A lone phenylalanine, set in a helix among lysines and arginines, is the landmark of this site on the protein component of ribonuclease P. The binder is a helical miniprotein of 94 residues. All structures and outcomes here are computed predictions, and none has been tested at the bench.

Target sequence: MLPRGNRLTSKRDFERVKQKGTLFNKGSIGLSVYNRGDQKPTRVGIIVSLKVSKKAVDRNKIKRMIRESIRRKLDSFKKGYDIVFLTKTSIIDKDSKSVDGNIANLLERGGLVEK

Starting binder: SKKAALENIIKNVKAYDGDYKKSAEVMADELEELIDAMDKEEGEPSEAEEDFYDELYNLMLQAALLLIEGASDEEKKEFLTGALEVLKEEAAAQ

This is the structural model for those sequences.
């Protein structure tokens, strides 16, 4: 799991990201970004659509790939954001290197990583 | 117990058969309650406990997303069918 302070767990806060945030897409991954405008830790939500696979083992593997990519980058995150990653069905065919590259791209375009 | 909580969620979601908006609302709200209780648990979770938490969280957010997007009844029904199967599998594994 990500550290507790970096988890987006509230349905209301998730709704705010989707309704007021900005969407970026790269490959099989979308990222919605909402600037809270505070200095609290950035919080992350990850959704793997049920349409990606009916098998829990597949969904869990994909979620772990995304979570590990994020964990390796957490120390470079700017504070004050709520962000949500959403997978497209094509992610089932992607390896961890491709996923990591797409996440890095999205974080940079979303303004989450410091230069 | 986590098994009993999941069985209750399944029952409550099914109580609104044919009202897919209400079923999705009930699923999202009740999963959020269970997730909040799990977030208060002390100690480091096992990998199995993380996978269980991740599955519930995944269903909660997808239900919320469908409601926000104003998904069709057909889309809600498809999601709810799959989500109930996931909840039944998780309950059986508890």
């Amino acid at each position: 799991m990500l550290p507790r302070g970096n988890r987006l767990t509230s349905k209301r806060d998730f709704e705010r990201v989707k309704q007021k945030g900005t969407l970026f897409n790269k490959g099989s991954i979308g990222l919605s970004v909402y600037n809270r405008g505070d200095q609290k830790p950035t919080r992350v939500g990850i959704i793997v659509s049920l349409k990606v696979s009916k098998k829990a083992v597949d969904r869990n593997k994909i979620k772990r790939m995304i979570r590990e990519s994020i964990r390796r980058k957490l120390d470079s995150f700017k504070k004050g954001y709520d962000i949500v990653f959403l997978t497209k069905t094509s992610i089932i065919d992607k390896d961890s290197k491709s996923v990591d590259g797409n996440i890095a791209n999205l974080l940079e375009r979303g303004g989450l990583v410091e230069k | 117990s986590k098994k009993a909580a999941l069985e209750n969620i399944i029952k409550n979601v099914k109580a609104y058969d044919g009202d897919y908006k209400k079923s999705a609302e009930v699923m999202a709200d009740e999963l959020e309650e269970l997730i909040d209780a799990m977030d208060k648990e002390e100690g480091e979770p096992s990998e199995a406990e993380e996978d269980f938490y991740d599955e519930l969280y995944n269903l909660m957010l997808q239900a919320a997303l469908l409601l926000i997007e104003g998904a069709s009844d057909e889309e809600k029904k498809e999601f709810l069918t799959g989500a109930l199967e996931v909840l039944k599998e998780e309950a059986a594994a508890q």

Binder helix 3 spans the site. Its acidic beginning faces target R59, R64 and R67, its middle meets target I47 to L50, and its hydrophobic end covers that phenylalanine, F14. Each step alters the working design, meaning the best binder so far.

## Step 1: Positions 62 and 83

Q62->A with A83->E presumably makes the binder far inferior to the starting design. Q62 lies against target I47 and S49 and hydrogen bonds to the backbone of V48 and L50, while alanine holds none of this. E83 settles against target L50, but binder L59 loses it. The emptied space at 62 is the likelier culprit, though the changes are not separated.

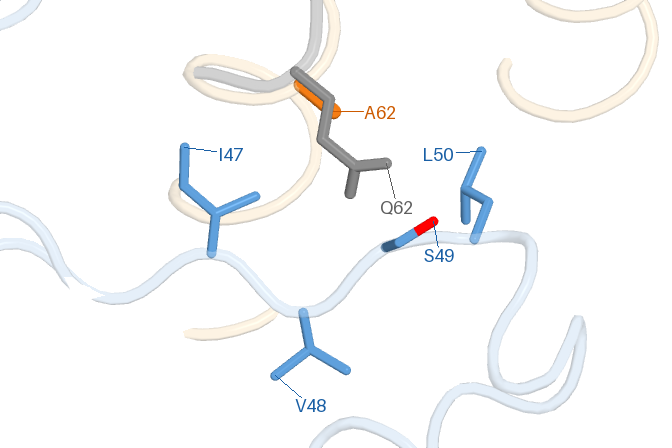
Q62->A, with the old side chain in gray, the new in orange, and target I47 to L50 in blue. Here and below, any dashes link polar atoms that lie close in one sampled model; the text counts only contacts that most of the models share.

## Step 2: Acids of helix 3

The set E47->Q, E50->T and E55->N is likely a wash and is not kept. Salt bridges to target R67 and R59 disappear. However, T50 stays on target M1, Q47 leans on R64 and N55 hydrogen bonds to K63, which may compensate.

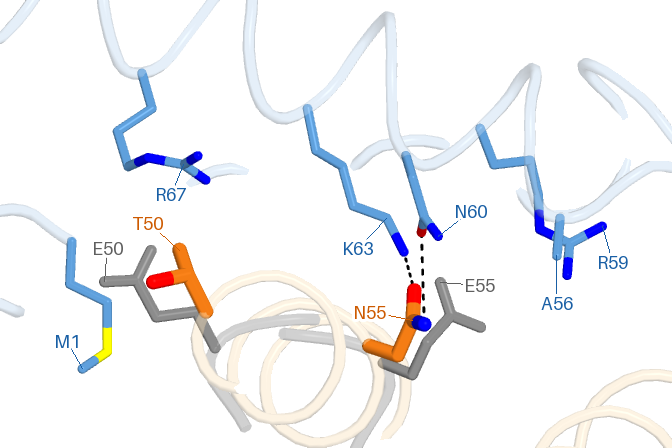
E50->T and E55->N near target M1, R59, K63 and R67.

## Step 3: Positions 58, 68 and 82

Together, N58->S, I68->L and G82->D make for a better predicted binder, which becomes the working design. Serine preserves the hydrogen bond to the target's V48 backbone, and leucine exchanges target F14 for K18. D82, on helix 4, adds a salt bridge to target K54 where glycine only grazed L50. An extra acid suits so basic a surface, but the credit cannot be divided.

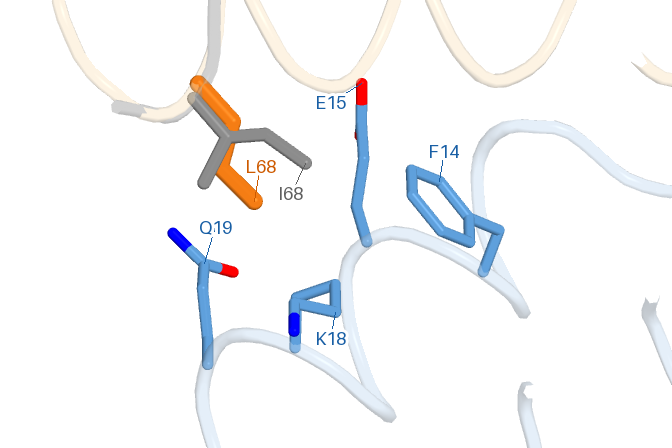
I68->L among target F14, E15, K18 and Q19.

## Step 4: Positions 57 and 62

Y57->V with Q62->E presumably leaves the binder far inferior to the working design. Y57 rests on target L8, G45 and I46, and both original residues hydrogen bond to target backbone. The variant cannot be placed reliably, so there are no new contacts to explain the loss.

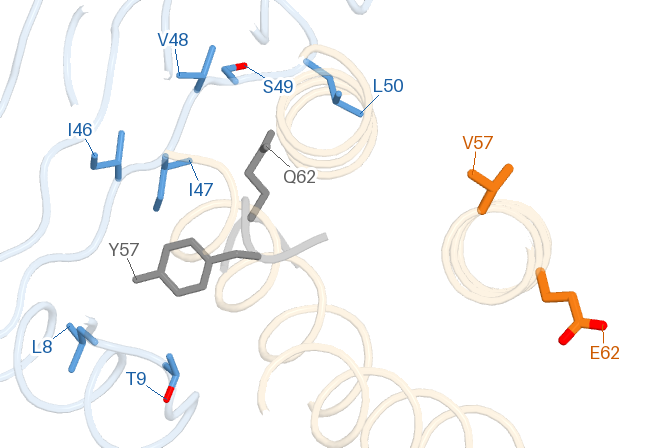
Y57->V and Q62->E laid onto the earlier pose, beside target L8, T9 and I46 to L50.

## Step 5: Positions 39 and 57

Pairing D39->Y with Y57->Q is likely neutral, and neither is retained. Y39 replaces a salt bridge to target R7 with a hydrogen bond and packing against R7 and T9. Q57 gives up the ring's packing but still reaches the target's L8 backbone, so an aromatic residue seems optional here.

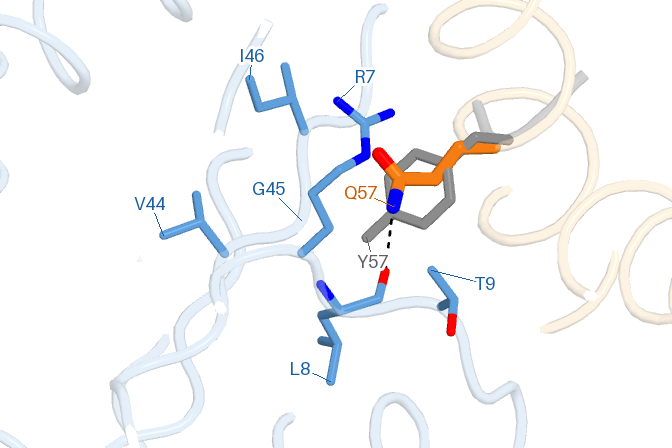
Y57->Q near target L8, T9, G45 and I46.

## Step 6: Positions 32 and 55

E32->W with E55->L makes for a worse predicted binder. Tryptophan spreads from target K11 onto T9 and S10, but leucine forfeits the salt bridges to target R59 and K63. Binder D82 also parts from target K54. The added packing may not repay the lost charge pairing.

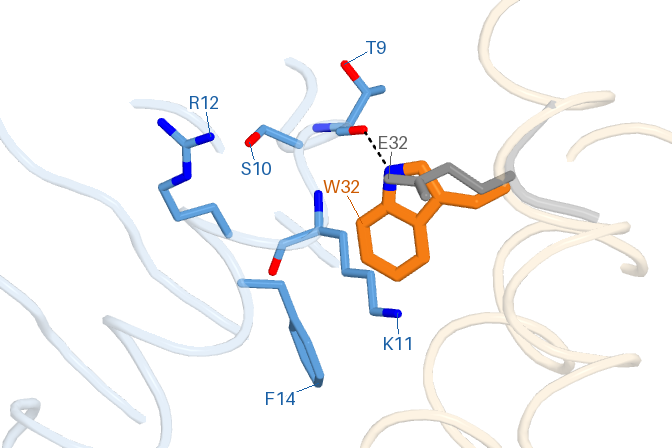
E32->W beside target T9, S10 and K11.

## Step 7: Position 54

D54->G alone is expected to make the binder far inferior. The aspartate pairs with target R67, and without it no dependable binding arrangement emerges. Glycine removes the charge and may also loosen helix 3, so either effect could be responsible.

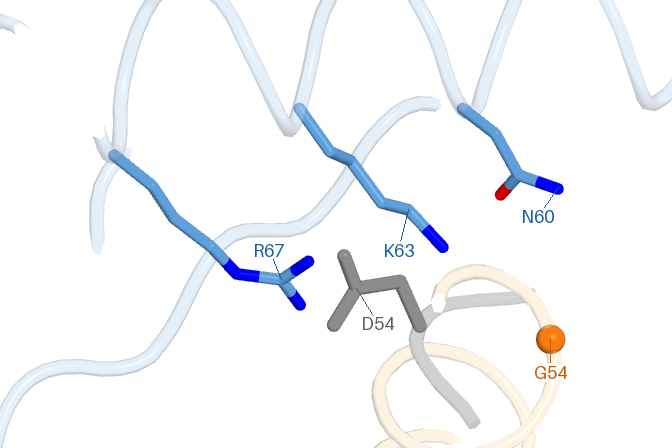
D54->G facing target N60, K63 and R67.

## Step 8: Positions 68 and 82

L68->I with D82->E is likely a wash, so L68 and D82 stay. Isoleucine regains target F14 at the expense of K18 and Q19, while the longer acid only brushes target K54. That salt bridge therefore looks dispensable, at least in this combination.

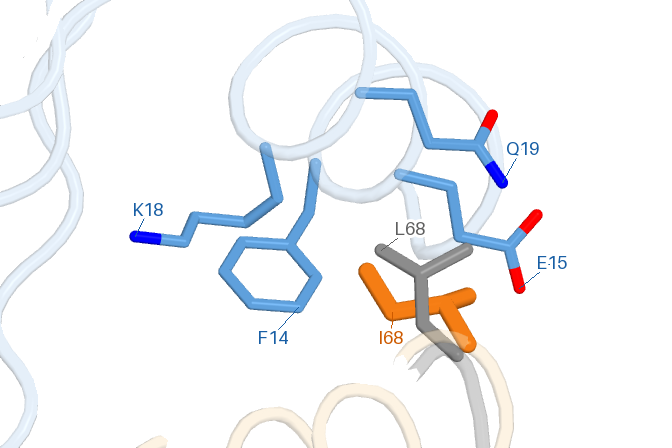
L68->I against target F14, E15, K18 and Q19.

## Step 9: Position 62

Q62->E by itself makes for an essentially unchanged binder in the prediction and is set aside. Glutamate loses target I47 and V48, but hydrogen bonds to S49 and still to the L50 backbone. This suggests that the loss in step 4 involved the valine, alone or together with the glutamate.

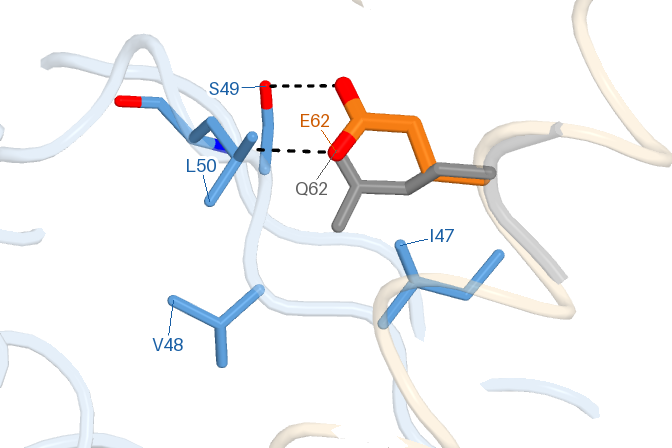
Q62->E alongside target I47, V48, S49 and L50.

## Step 10: Positions 29, 51 and 62

Combining D29->Y, D51->V and Q62->L presumably makes the binder inferior to the working design. Removing the aspartates costs the salt bridges to target K11 and R64. Leucine still fits against target I47 and S49 but offers the nearby backbone no polar partner. Any of these could contribute.

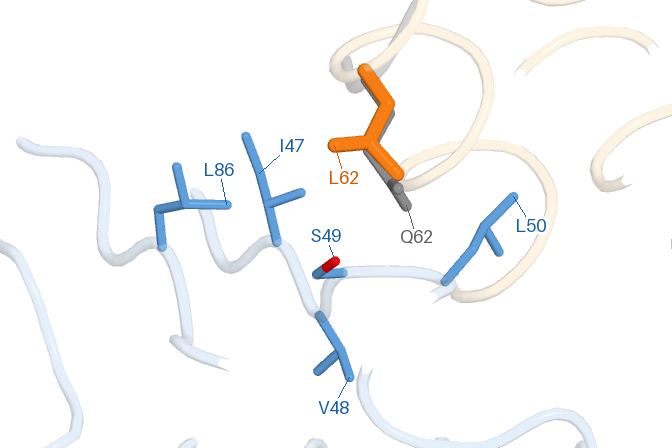
Q62->L near target I47 to L50 and L86.

## Step 11: Position 40

K40->Y is likely an improvement, and it joins the working design. In the loop before helix 3, lysine only skims target R4, whereas tyrosine lies on target M1 and uses its backbone to hydrogen bond to R7.

The neighbours adjust too: binder D39 switches from target R7 to R4, E41 also pairs with R4, and E42 meets target P3. The gain plausibly comes from better packing and from removing a positive charge beside the target's basic N-terminus.

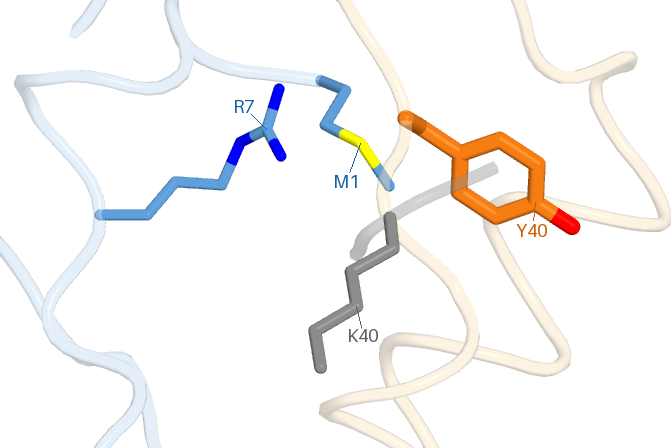
K40->Y with target M1 and R7, the old binder laid onto the new pose.

## Step 12: Positions 51 and 82

D51->R with D82->R makes for a far worse predicted binder, with no trustworthy placement on the target. The aspartates pair with target R64 and K54, respectively. Arginines would bring like charges together, so repulsion is a reasonable guess, though either site could dominate.

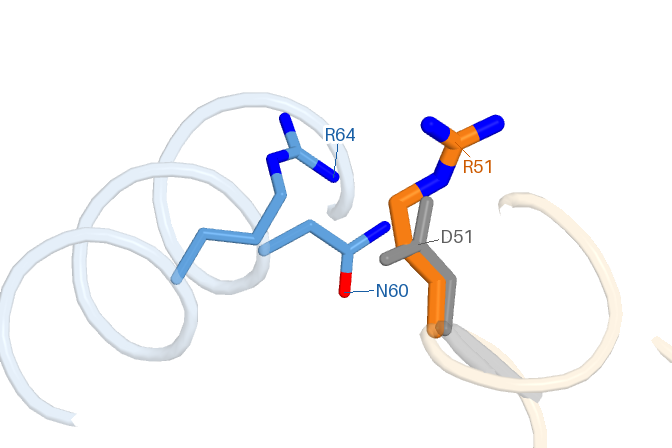
D51->R laid onto the earlier pose, near target N60 and R64.

## Step 13: Positions 40 and 54

Y40->E with D54->L presumably yields an inferior binder. E40 loses the tyrosine's hold on target M1 and R7, and the loop returns to its earlier contacts. L54 touches target K63 but cannot pair with R67. Both losses agree with the earlier single changes at these positions.

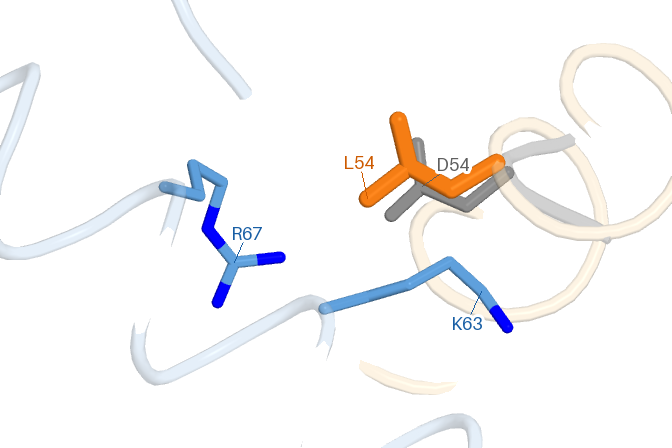
D54->L beside target K63 and R67.

## Step 14: Positions 57 and 62 again

Y57->V with Q62->E is likely an improvement this time, and both are carried forward. Valine leaves target L8 and G45 for T9. Binder I35 and M60 also close onto T9, with M60 reaching target K11 as well. E62 hydrogen bonds to target S49 and the L50 backbone, as in step 9.

The only sequence difference from the step 4 variant is Y40. Perhaps, once the loop is secured, the binder can spare the large ring at 57 and benefit from repacking around a smaller residue.

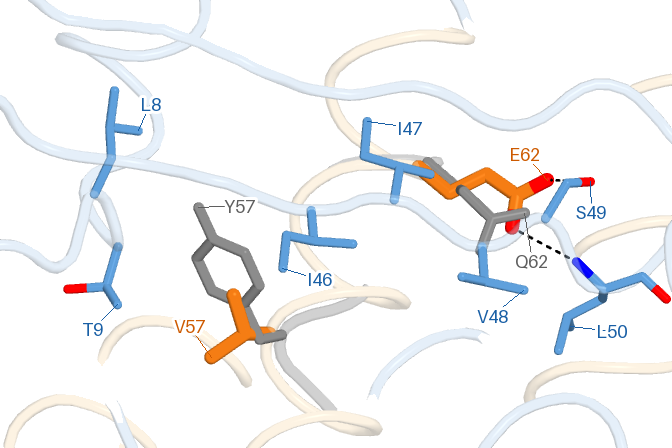
Y57->V and Q62->E with target L8, T9 and I46 to L50.

## Step 15: Positions 45 and 78

P45->V with E78->R makes for a far worse binder in the model. Proline rests on target M1, valine does not, and neither residue at 78 holds the target steadily. The binder shifts, and its E50 loses packing against target R67. Proline may shape the loop, but the charge reversal could also matter.

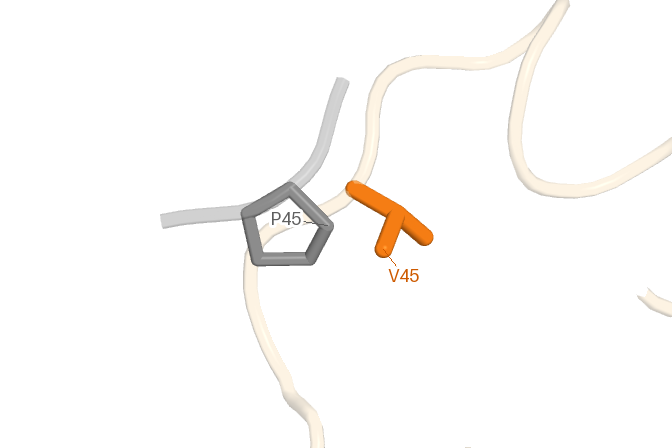
P45->V, the old binder laid onto the new pose, with no target residue close enough to draw.

## Step 16: Position 62 again

E62->H presumably leaves the binder on par with the working design, so E62 stays. Histidine trades the hydrogen bonds for packing on target I47 and S49, while binder E78 and V86 pick up target K51 and L50. Those hydrogen bonds thus appear replaceable.

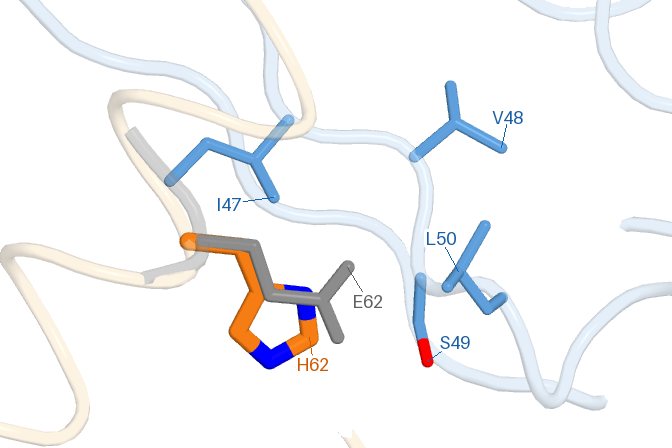
E62->H against target I47, V48, S49 and L50.

## What this target wants

The best design comes from step 14 and is predicted to bind far better than the start. It carries K40->Y, Y57->V, N58->S, Q62->E, I68->L and G82->D.

Final binder: SKKAALENIIKNVKAYDGDYKKSAEVMADELEELIDAMDYEEGEPSEAEEDFYDELVSLMLEAALLLLEGASDEEKKEFLTDALEVLKEEAAAQ

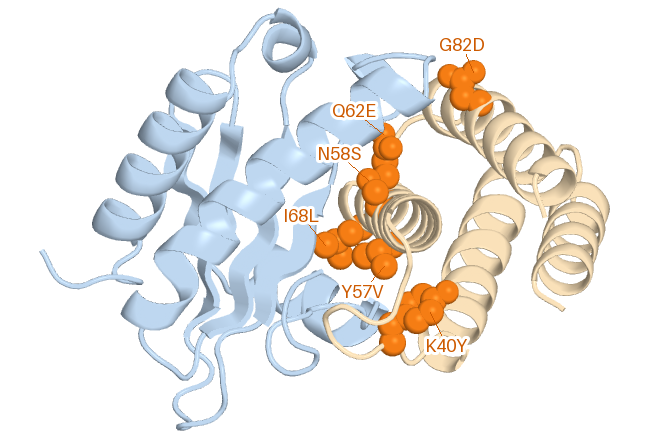
The final complex, with the target in pale blue, the binder in pale orange and the changed side chains as orange spheres.

The predictions favor a helix that is acidic at one end and hydrophobic at the other. Binder D54, facing target R67, has the strongest support among the acids, with D51 and E55 meeting neighbouring basic residues. Binder L61, A64 and L65 cover target F14, and L59 and F79 cover L50, although none of these was varied.

In the binder's loop, the predictions favor tyrosine at 40 and probably proline at 45, both against target M1. Position 62 seems to suit a sizeable polar residue, whether glutamine, glutamate or histidine, and a small hydrogen bonding residue serves at 58. Valine at 57, paired with E62, is favored only with Y40 present.

The clearest thing to avoid is glycine at 54. Combined changes also argue against turning the binder's acids into arginines, making 51 or 55 hydrophobic, and putting alanine or leucine at 62.